# Fitting a minibinder to an AraC family regulator

The target is an AraC family transcriptional regulator from Eubacterium limosum, possibly just one domain of it.

Target sequence: MHYEITELSPRTITGITARNNNFSPGSAEVIGGLWQQLYNGVYLGIPDKVNSRTIALYNHYESDEKGDYDITVGCETAPSAPLPQGLSVQTIPGGRYARFRVQGDVQSAVTDFWQALWQLPLDRRFEADFEEYTGTDPQNMTIDIYISLR

Starting binder, 75 residues: SRERVEKYLRIMRELMREFSGDPSLSDALENGYEAIKSADADDEEAAAMINLMWQFAGRKSPRQREELKEFLRQQ

The two are predicted to dock like this:
């Protein structure tokens, strides 16, 4: 897998959050349900988006990929953006990240990425990892995936 | 642009007609169509809504996904 080390400034994410665990029954349905809610009214209701891109943010890890974590789907917003009832605000902390550029069909490309990432000897911080969805063709999306590093 | 938003709305309306026999997909398309209009979404937001809808269609069935894919190619 090809990646670049990059330093990020903090970014503010507004969206909908759920607690998840990859090894629990229904874990995929938790994530899918957030994306469904984003479509069914949340996306267009997020105020002060800095761009149109959607973001999936994984943070508040109990431990590593085997433990509980928070998943938020939403958009980057201005730090001063108001917070609608029912939504949450999260911060992507500044620091070192490995940036992967993933291209392809949105569902398979992301699944294949995570499976490959687990086999990569990367010094992960488990602080905040996020997917940023770009492009207008869902069969050939570009998804930038940022993995926090120690 | 306003022209691109109108194109996306036409695509959603055509999809609503094509998939009228599947209420879960047809209802989702109608909700998205009305949301884009009532929010006065710009072209980038409308494109994002189409991408979000695509994620749901792909999860419903492989056949419906291929039909949707073919329809979008023609637009």
């Amino acid at each position: 897998m090809h990646y670049e080390i990059t330093e990020l400034s903090p970014r503010t994410i507004t969206g909908i959050t759920a607690r998840n665990n990859n090894f629990s029954p229904g874990s995929a349905e938790v994530i899918g349900g957030l994306w469904q809610q984003l479509y069914n009214g949340v996306y267009l209701g997020i105020p002060d988006k800095v761009n149109s891109r959607t973001i999936a943010l994984y943070n508040h890890y109990e431990s590593d990929e085997k433990g509980d974590y928070d998943i938020t789907v939403g958009c980057e917003t201005a730090p001063s953006a108001p917070l609608p009832q029912g939504l949450s605000v999260q911060t992507i902390p500044g620091g070192r990240y490995a940036r992967f550029r993933v291209q392809g069909d949105v569902q398979s490309a992301v699944t294949d990425f995570w499976q490959a990432l687990w086999q990569l000897p990367l010094d992960r911080r488990f602080e905040a990892d996020f997917e940023e969805y770009t492009g207008t063709d869902p069969q050939n999306m570009t998804i930038d995936i940022y993995i926090s590093l120690r | 642009s306003r022209e691109r938003v109108e194109k996306y709305l036409r695509i959603m309306r055509e999809l609503m007609r094509e998939f009228s026999g599947d209420p879960s997909l047809s209802d989702a398309l109608e909700n998205g169509y009305e949301a884009i209009k009532s929010a006065d979404a710009d072209d980038e937001e409308a494109a994002a809504m189409i991408n979000l809808m695509w994620q749901f269609a792909g999860r419903k069935s492989p056949r419906q996904r291929e039909e949707l894919k073919e329809f979008l190619r023609q637009q």

One side of the target site is helical and largely hydrophobic, with W35, L38, Y39, Y43 and L44. The other is mostly loop, including D105 to Q107 and G135 to Q139. The binder's third helix supplies most of the contacts.

Every structure and binding effect described here is a computational prediction, with nothing measured. Each candidate adds mutations to the best design so far, called the working design. Mutated positions always belong to the binder.

## Candidate 1: positions 53 and 58

Versus the starting design, M to H at position 53 with G to S at position 58 is predicted to bind far worse. No reliable bound arrangement emerges. The methionine lay against target Y39, and the glycine grazed target Q107. A polar histidine may cover the tyrosine poorly, or serine may crowd the helix.

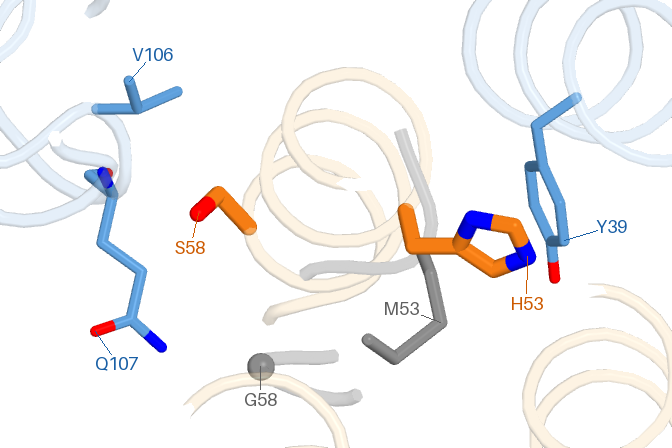
M to H at position 53 and G to S at position 58 near target Y39, V106 and Q107, with old side chains gray, new ones orange and target residues blue. The close-ups each come from a single predicted structure, whose polar contacts are dashed; the discussion ignores those that don't recur across predictions.

## Candidate 2: positions 12 and 56

After M to I at position 12 and F to W at position 56, the modelled binder holds the target more loosely. Position 12 only brushes target Y39 either way. Phenylalanine reached target Q36 and Y39, whereas tryptophan keeps only Q36, suggesting that the larger ring fits poorly.

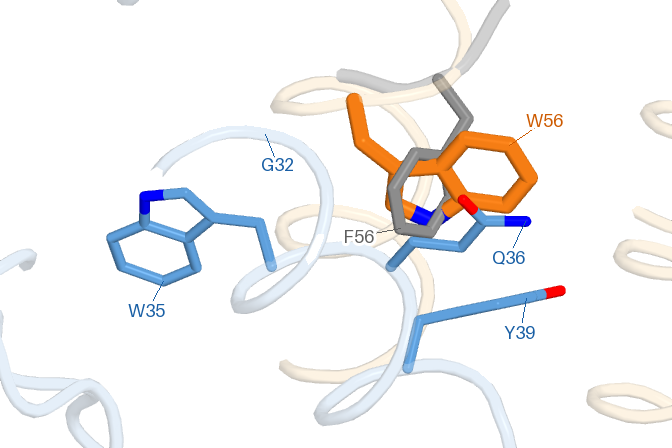
F to W at position 56, with target G32, W35, Q36 and Y39.

## Candidate 3: positions 56 and 59

Carrying F to I at position 56 and R to Q at position 59, the binder forms a stronger predicted interaction. Isoleucine keeps phenylalanine's contacts with target Q36 and Y39 and adds W35. Arginine merely skimmed the target, while the shorter, neutral glutamine rests against its G32 and hydrogen-bonds to its Q36. Either improvement in fit could be responsible. Both mutations enter the working design.

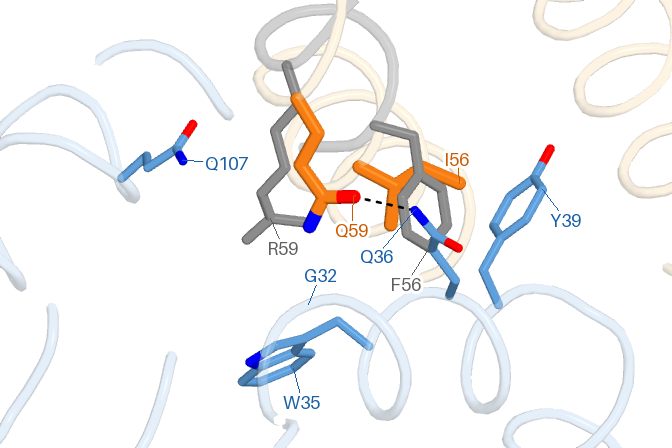
F to I at position 56 and R to Q at position 59, with target G32, W35, Q36, Y39 and Q107.

## Candidate 4: positions 12 and 49

Applied to the working design, M to F at position 12 and M to W at position 49 strongly disfavor predicted binding. Position 12 stays marginal, and tryptophan meets target Y39, Y43 and L44 as methionine did. Although binder Y8 and A28 gain contacts, binder A39 and E45 leave target L44, and E45 also leaves Y43. The rigid indole may wedge this edge apart.

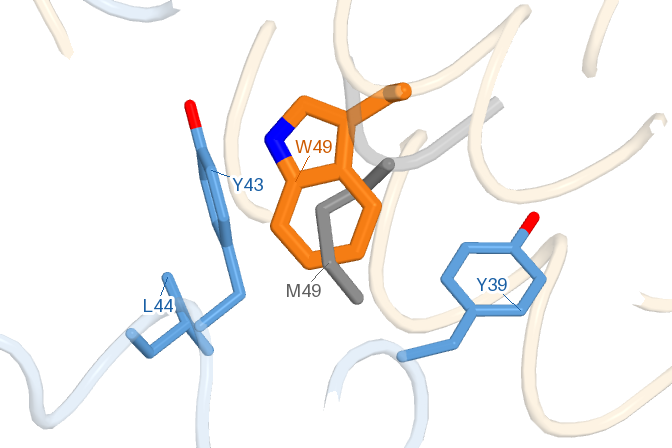
M to W at position 49, with target Y39, Y43 and L44.

## Candidate 5: positions 12 and 56

M to E at position 12 with I to V at position 56 is predicted to bind far worse than the working design. Glutamate turns a glancing contact with target Y39 into a hydrogen bond, but the shorter valine loses target W35. Binder Q59 also loses its bond to target Q36. New polar contacts apparently do not compensate.

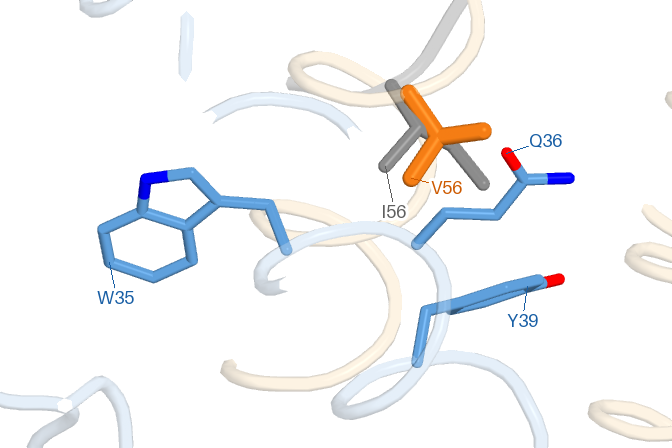
I to V at position 56, with target W35, Q36 and Y39.

## Candidate 6: positions 39 and 55

After A to W at position 39 and Q to V at position 55, the computed hold on the target is looser. Tryptophan extends alanine's contact with target L44 to G45. Valine retains glutamine's contacts with target W35 and V106, adding a backbone hydrogen bond to Q107. Binder N51 slips off target P138, but the contacts offer no clear explanation.

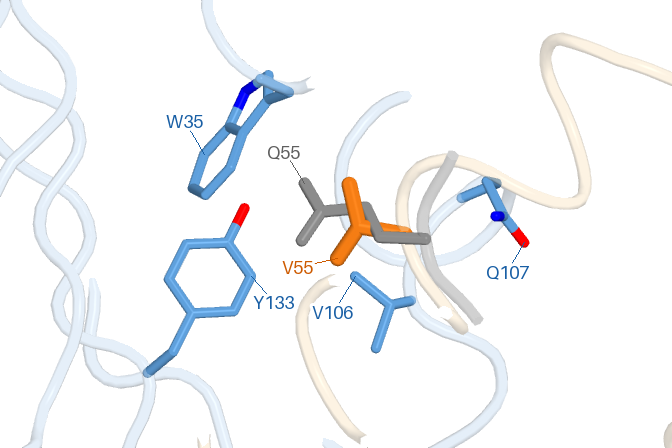
Q to V at position 55, with target W35, V106, Q107 and Y133.

## Candidate 7: positions 41 and 49

Carrying A to E at position 41 and M to K at position 49, the binder has a much weaker predicted interaction. It cannot be placed with confidence. The alanine, in a loop, hardly reached target L44, but the methionine nestled among target Y39, Y43 and L44. Burying lysine's charge there is probably costly.

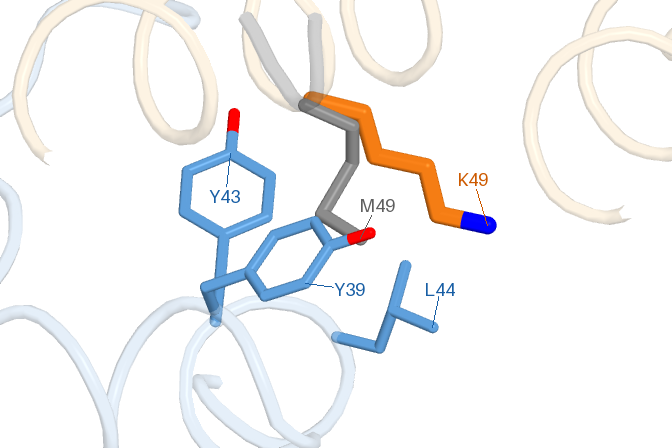
M to K at position 49, with target Y39, Y43 and L44.

## Candidate 8: positions 49 and 51

M to K at position 49 with N to F at position 51 strongly disfavors binding in the prediction. The bound geometry is again uncertain. Asparagine hydrogen-bonded to the backbone of target G135, which a phenyl ring cannot do. The shared lysine makes position 49 a suspect, though neither candidate isolates it.

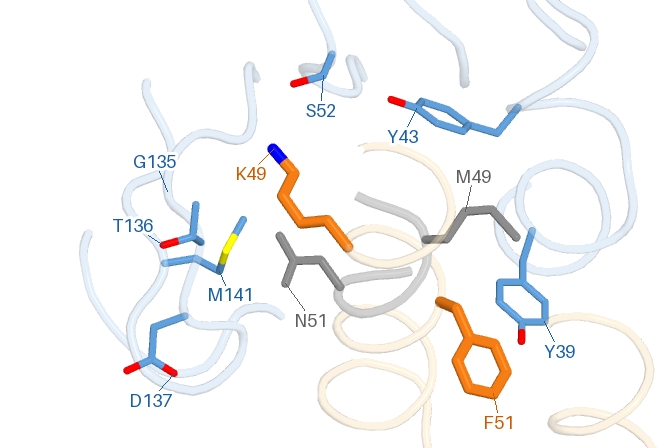
N to F at position 51 and M to K at position 49, laid onto the working design's pose near target Y39, Y43, G135, T136 and M141.

## Candidate 9: positions 45 and 58

Versus the working design, E to F at position 45 with G to I at position 58 is expected to bind far worse. No dependable complex results. Glutamate lay along target Y43 and L44 and formed a salt bridge with target K49, which phenylalanine cannot replace. Isoleucine also adds bulk where glycine sat close to target Q107.

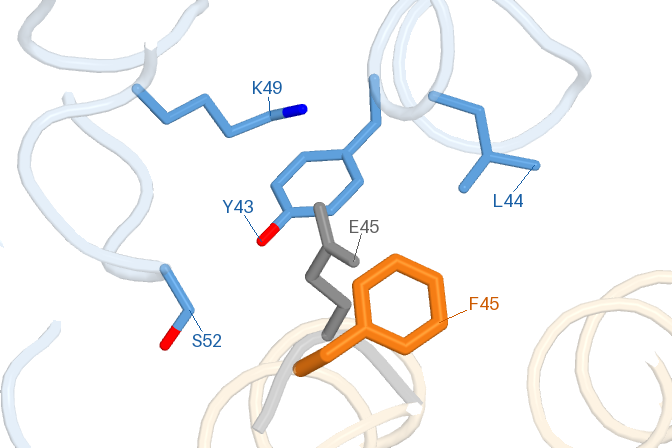
E to F at position 45, with target Y43, L44, K49 and S52.

## Candidate 10: positions 52 and 55

After L to R at position 52 and Q to D at position 55, the predicted hold is far looser. The binder's placement becomes unreliable. Leucine sat centrally among target W35, L38, Y39 and Y43, and glutamine lay against target W35 and V106. Both mutations put charge into hydrophobic surroundings, where shedding water is likely expensive.

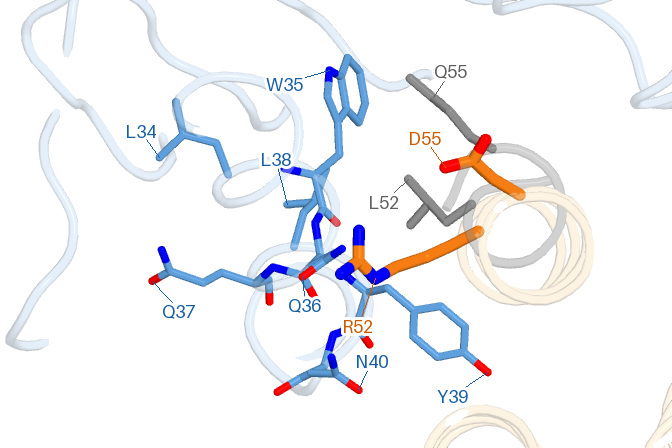
L to R at position 52 and Q to D at position 55, laid onto the working design's pose near target W35, L38 and Y39.

## Candidate 11: positions 54 and 55

Carrying W to Y at position 54 and Q to I at position 55, the binder forms a stronger modelled interaction than the working design. Tyrosine preserves tryptophan's hydrogen bond to target D105 and its contacts with P138 and Q139. It also settles against target D105, V106 and Q107, with a backbone hydrogen bond to Q107. Isoleucine offers target W35 and V106 a fully nonpolar partner in place of glutamine, and binder Q59 gains a bond to the target G32 backbone.

The smaller ring may let the helix seat more closely, although the two contributions cannot be separated. Both mutations are carried forward.

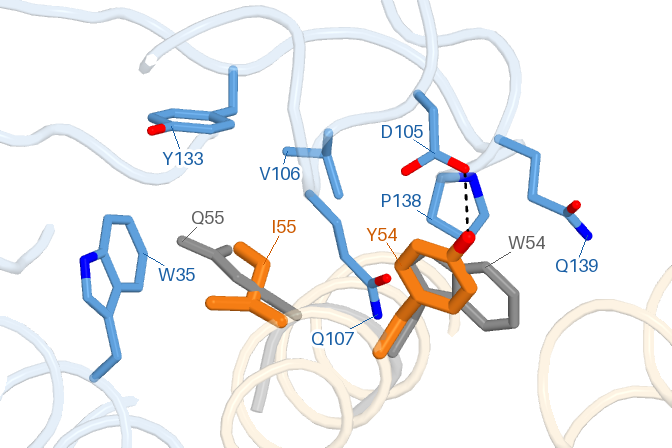
W to Y at position 54 and Q to I at position 55, with target W35, D105, V106, Q107, P138 and Q139.

## Candidate 12: positions 35 and 69

Applied to the new working design, A to I at position 35 and K to H at position 69 strongly disfavor computed binding. Isoleucine presses against target N40 and L44, where alanine only grazed L44, and binder A39 and M49 lose L44. Histidine exchanges lysine's salt bridge to target D105 for a backbone hydrogen bond with Q139. Crowding and lost charge pairing are both plausible causes.

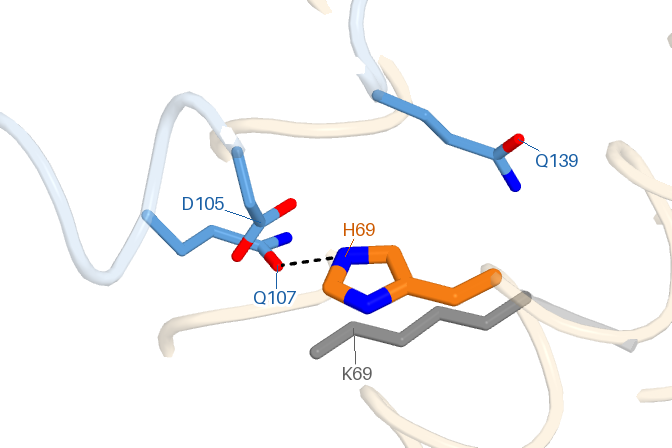
K to H at position 69, with target D105, Q107 and Q139.

## Candidate 13: positions 31 and 59

N to K at position 31 with Q to Y at position 59 is predicted to bind worse. Asparagine brushed target N40, while lysine finds no lasting partner. Tyrosine spreads over target I31, G32 and W35 but gives up glutamine's hydrogen bonds to G32 and Q36. Whether that exchange or the lysine accounts for the decline is unresolved.

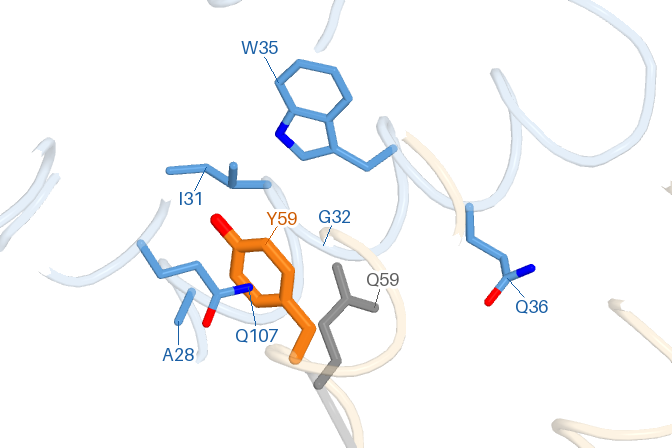
Q to Y at position 59, with target I31, G32, W35 and Q36.

## Candidate 14: positions 44 and 56

After E to D at position 44 and I to V at position 56, the modelled binder holds on more loosely. Either acid only skims target S52. Valine again loses target W35, so isoleucine's extra methyl group probably helps fill this space.

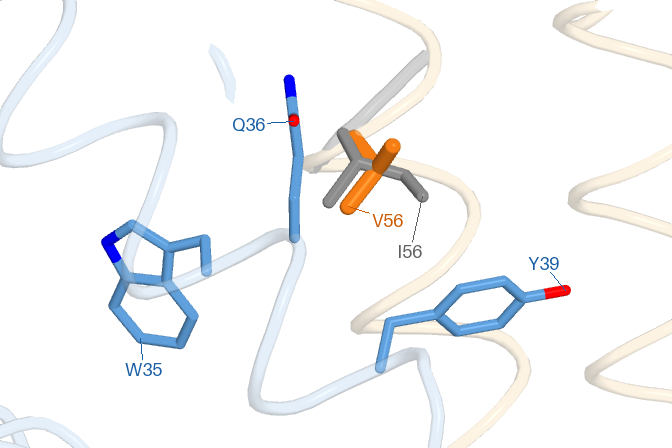
I to V at position 56, with target W35, Q36 and Y39.

## Candidate 15: positions 56 and 59

Carrying I to V at position 56 and Q to Y at position 59, the binder makes a weaker predicted interaction. Tyrosine again trades hydrogen bonds for surface contact. This time valine keeps target W35 but loses Y39, which binder M12 now meets. Valine seems too short to span both rings.

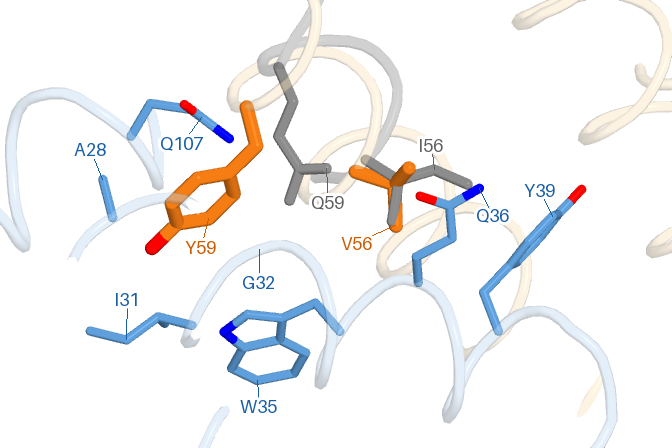
Q to Y at position 59 and I to V at position 56, with target I31, G32, W35, Q36 and Y39.

## Candidate 16: positions 51 and 59

Together, N to V at position 51 and Q to Y at position 59 are roughly binding-neutral in the prediction. Valine keeps asparagine's contacts with target P138 and M141 without the bond to G135, and tyrosine again covers target I31, G32 and W35. Nonpolar contact may offset the missing hydrogen bonds, so neither original amide appears indispensable. The working design stays unchanged.

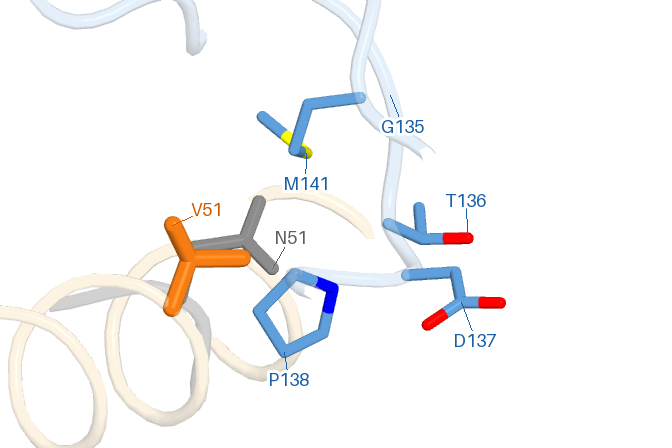
N to V at position 51, with target G135, T136, P138 and M141.

## Candidate 17: positions 28 and 60

Versus the working design, A to S at position 28 with K to F at position 60 is computed to bind worse. Serine retains alanine's backbone hydrogen bond with target Y39, and neither residue at loop position 60 engages the target steadily. The contacts leave this result unexplained.

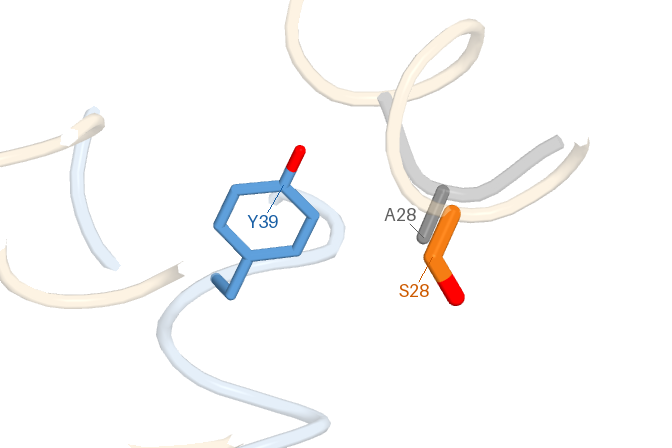
A to S at position 28, with target Y39.

## Candidate 18: positions 35 and 58

After A to I at position 35 and G to L at position 58, the predicted hold is much looser. Isoleucine again presses against target N40 and L44. Leucine leans on target Q107, which glycine scarcely reached, while binder Y54 loses both its packing and its backbone hydrogen bond there. The added bulk seems to displace a more useful contact.

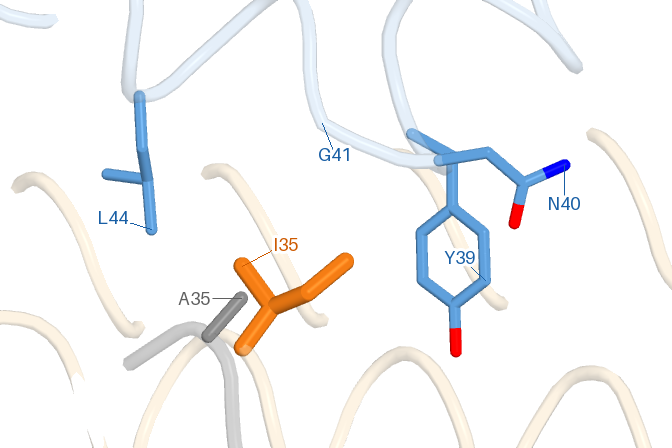
A to I at position 35, with target Y39, N40, G41 and L44.

## What the target wants from a binder

The best design is candidate 11, which carries Y54, I55, I56 and Q59. It is predicted to bind far better than the start, with a confidently modelled interface.

Final sequence: SRERVEKYLRIMRELMREFSGDPSLSDALENGYEAIKSADADDEEAAAMINLMYIIAGQKSPRQREELKEFLRQQ

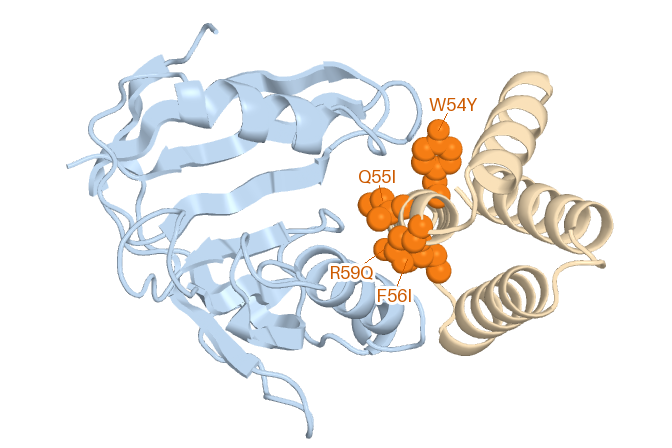
The whole final complex, with the target pale blue, the binder pale orange and side chains that differ from the start as orange spheres.

The predictions favor medium-sized hydrophobic side chains along the binder's third helix. Binder M49, L52 and M53 cover the patch around target Y39, while binder I55 meets target W35 and V106, and binder I56 spans target W35 and Y39. Candidates with charge at position 49, 52 or 55, tryptophan at 49 or 56, or valine at 56 all fare worse.

Around that core, they favor tyrosine at binder position 54, against the target's loops, and retaining the salt bridges from binder E45 to target K49 and binder K69 to target D105. Binder N51 and Q59 supply hydrogen bonds, though valine and tyrosine together serve about as well. Binder A35 and G58 seem best left small, since every candidate enlarging either falls sharply despite any added contact. Because all mutations come in pairs, these preferences remain inferences about individual positions.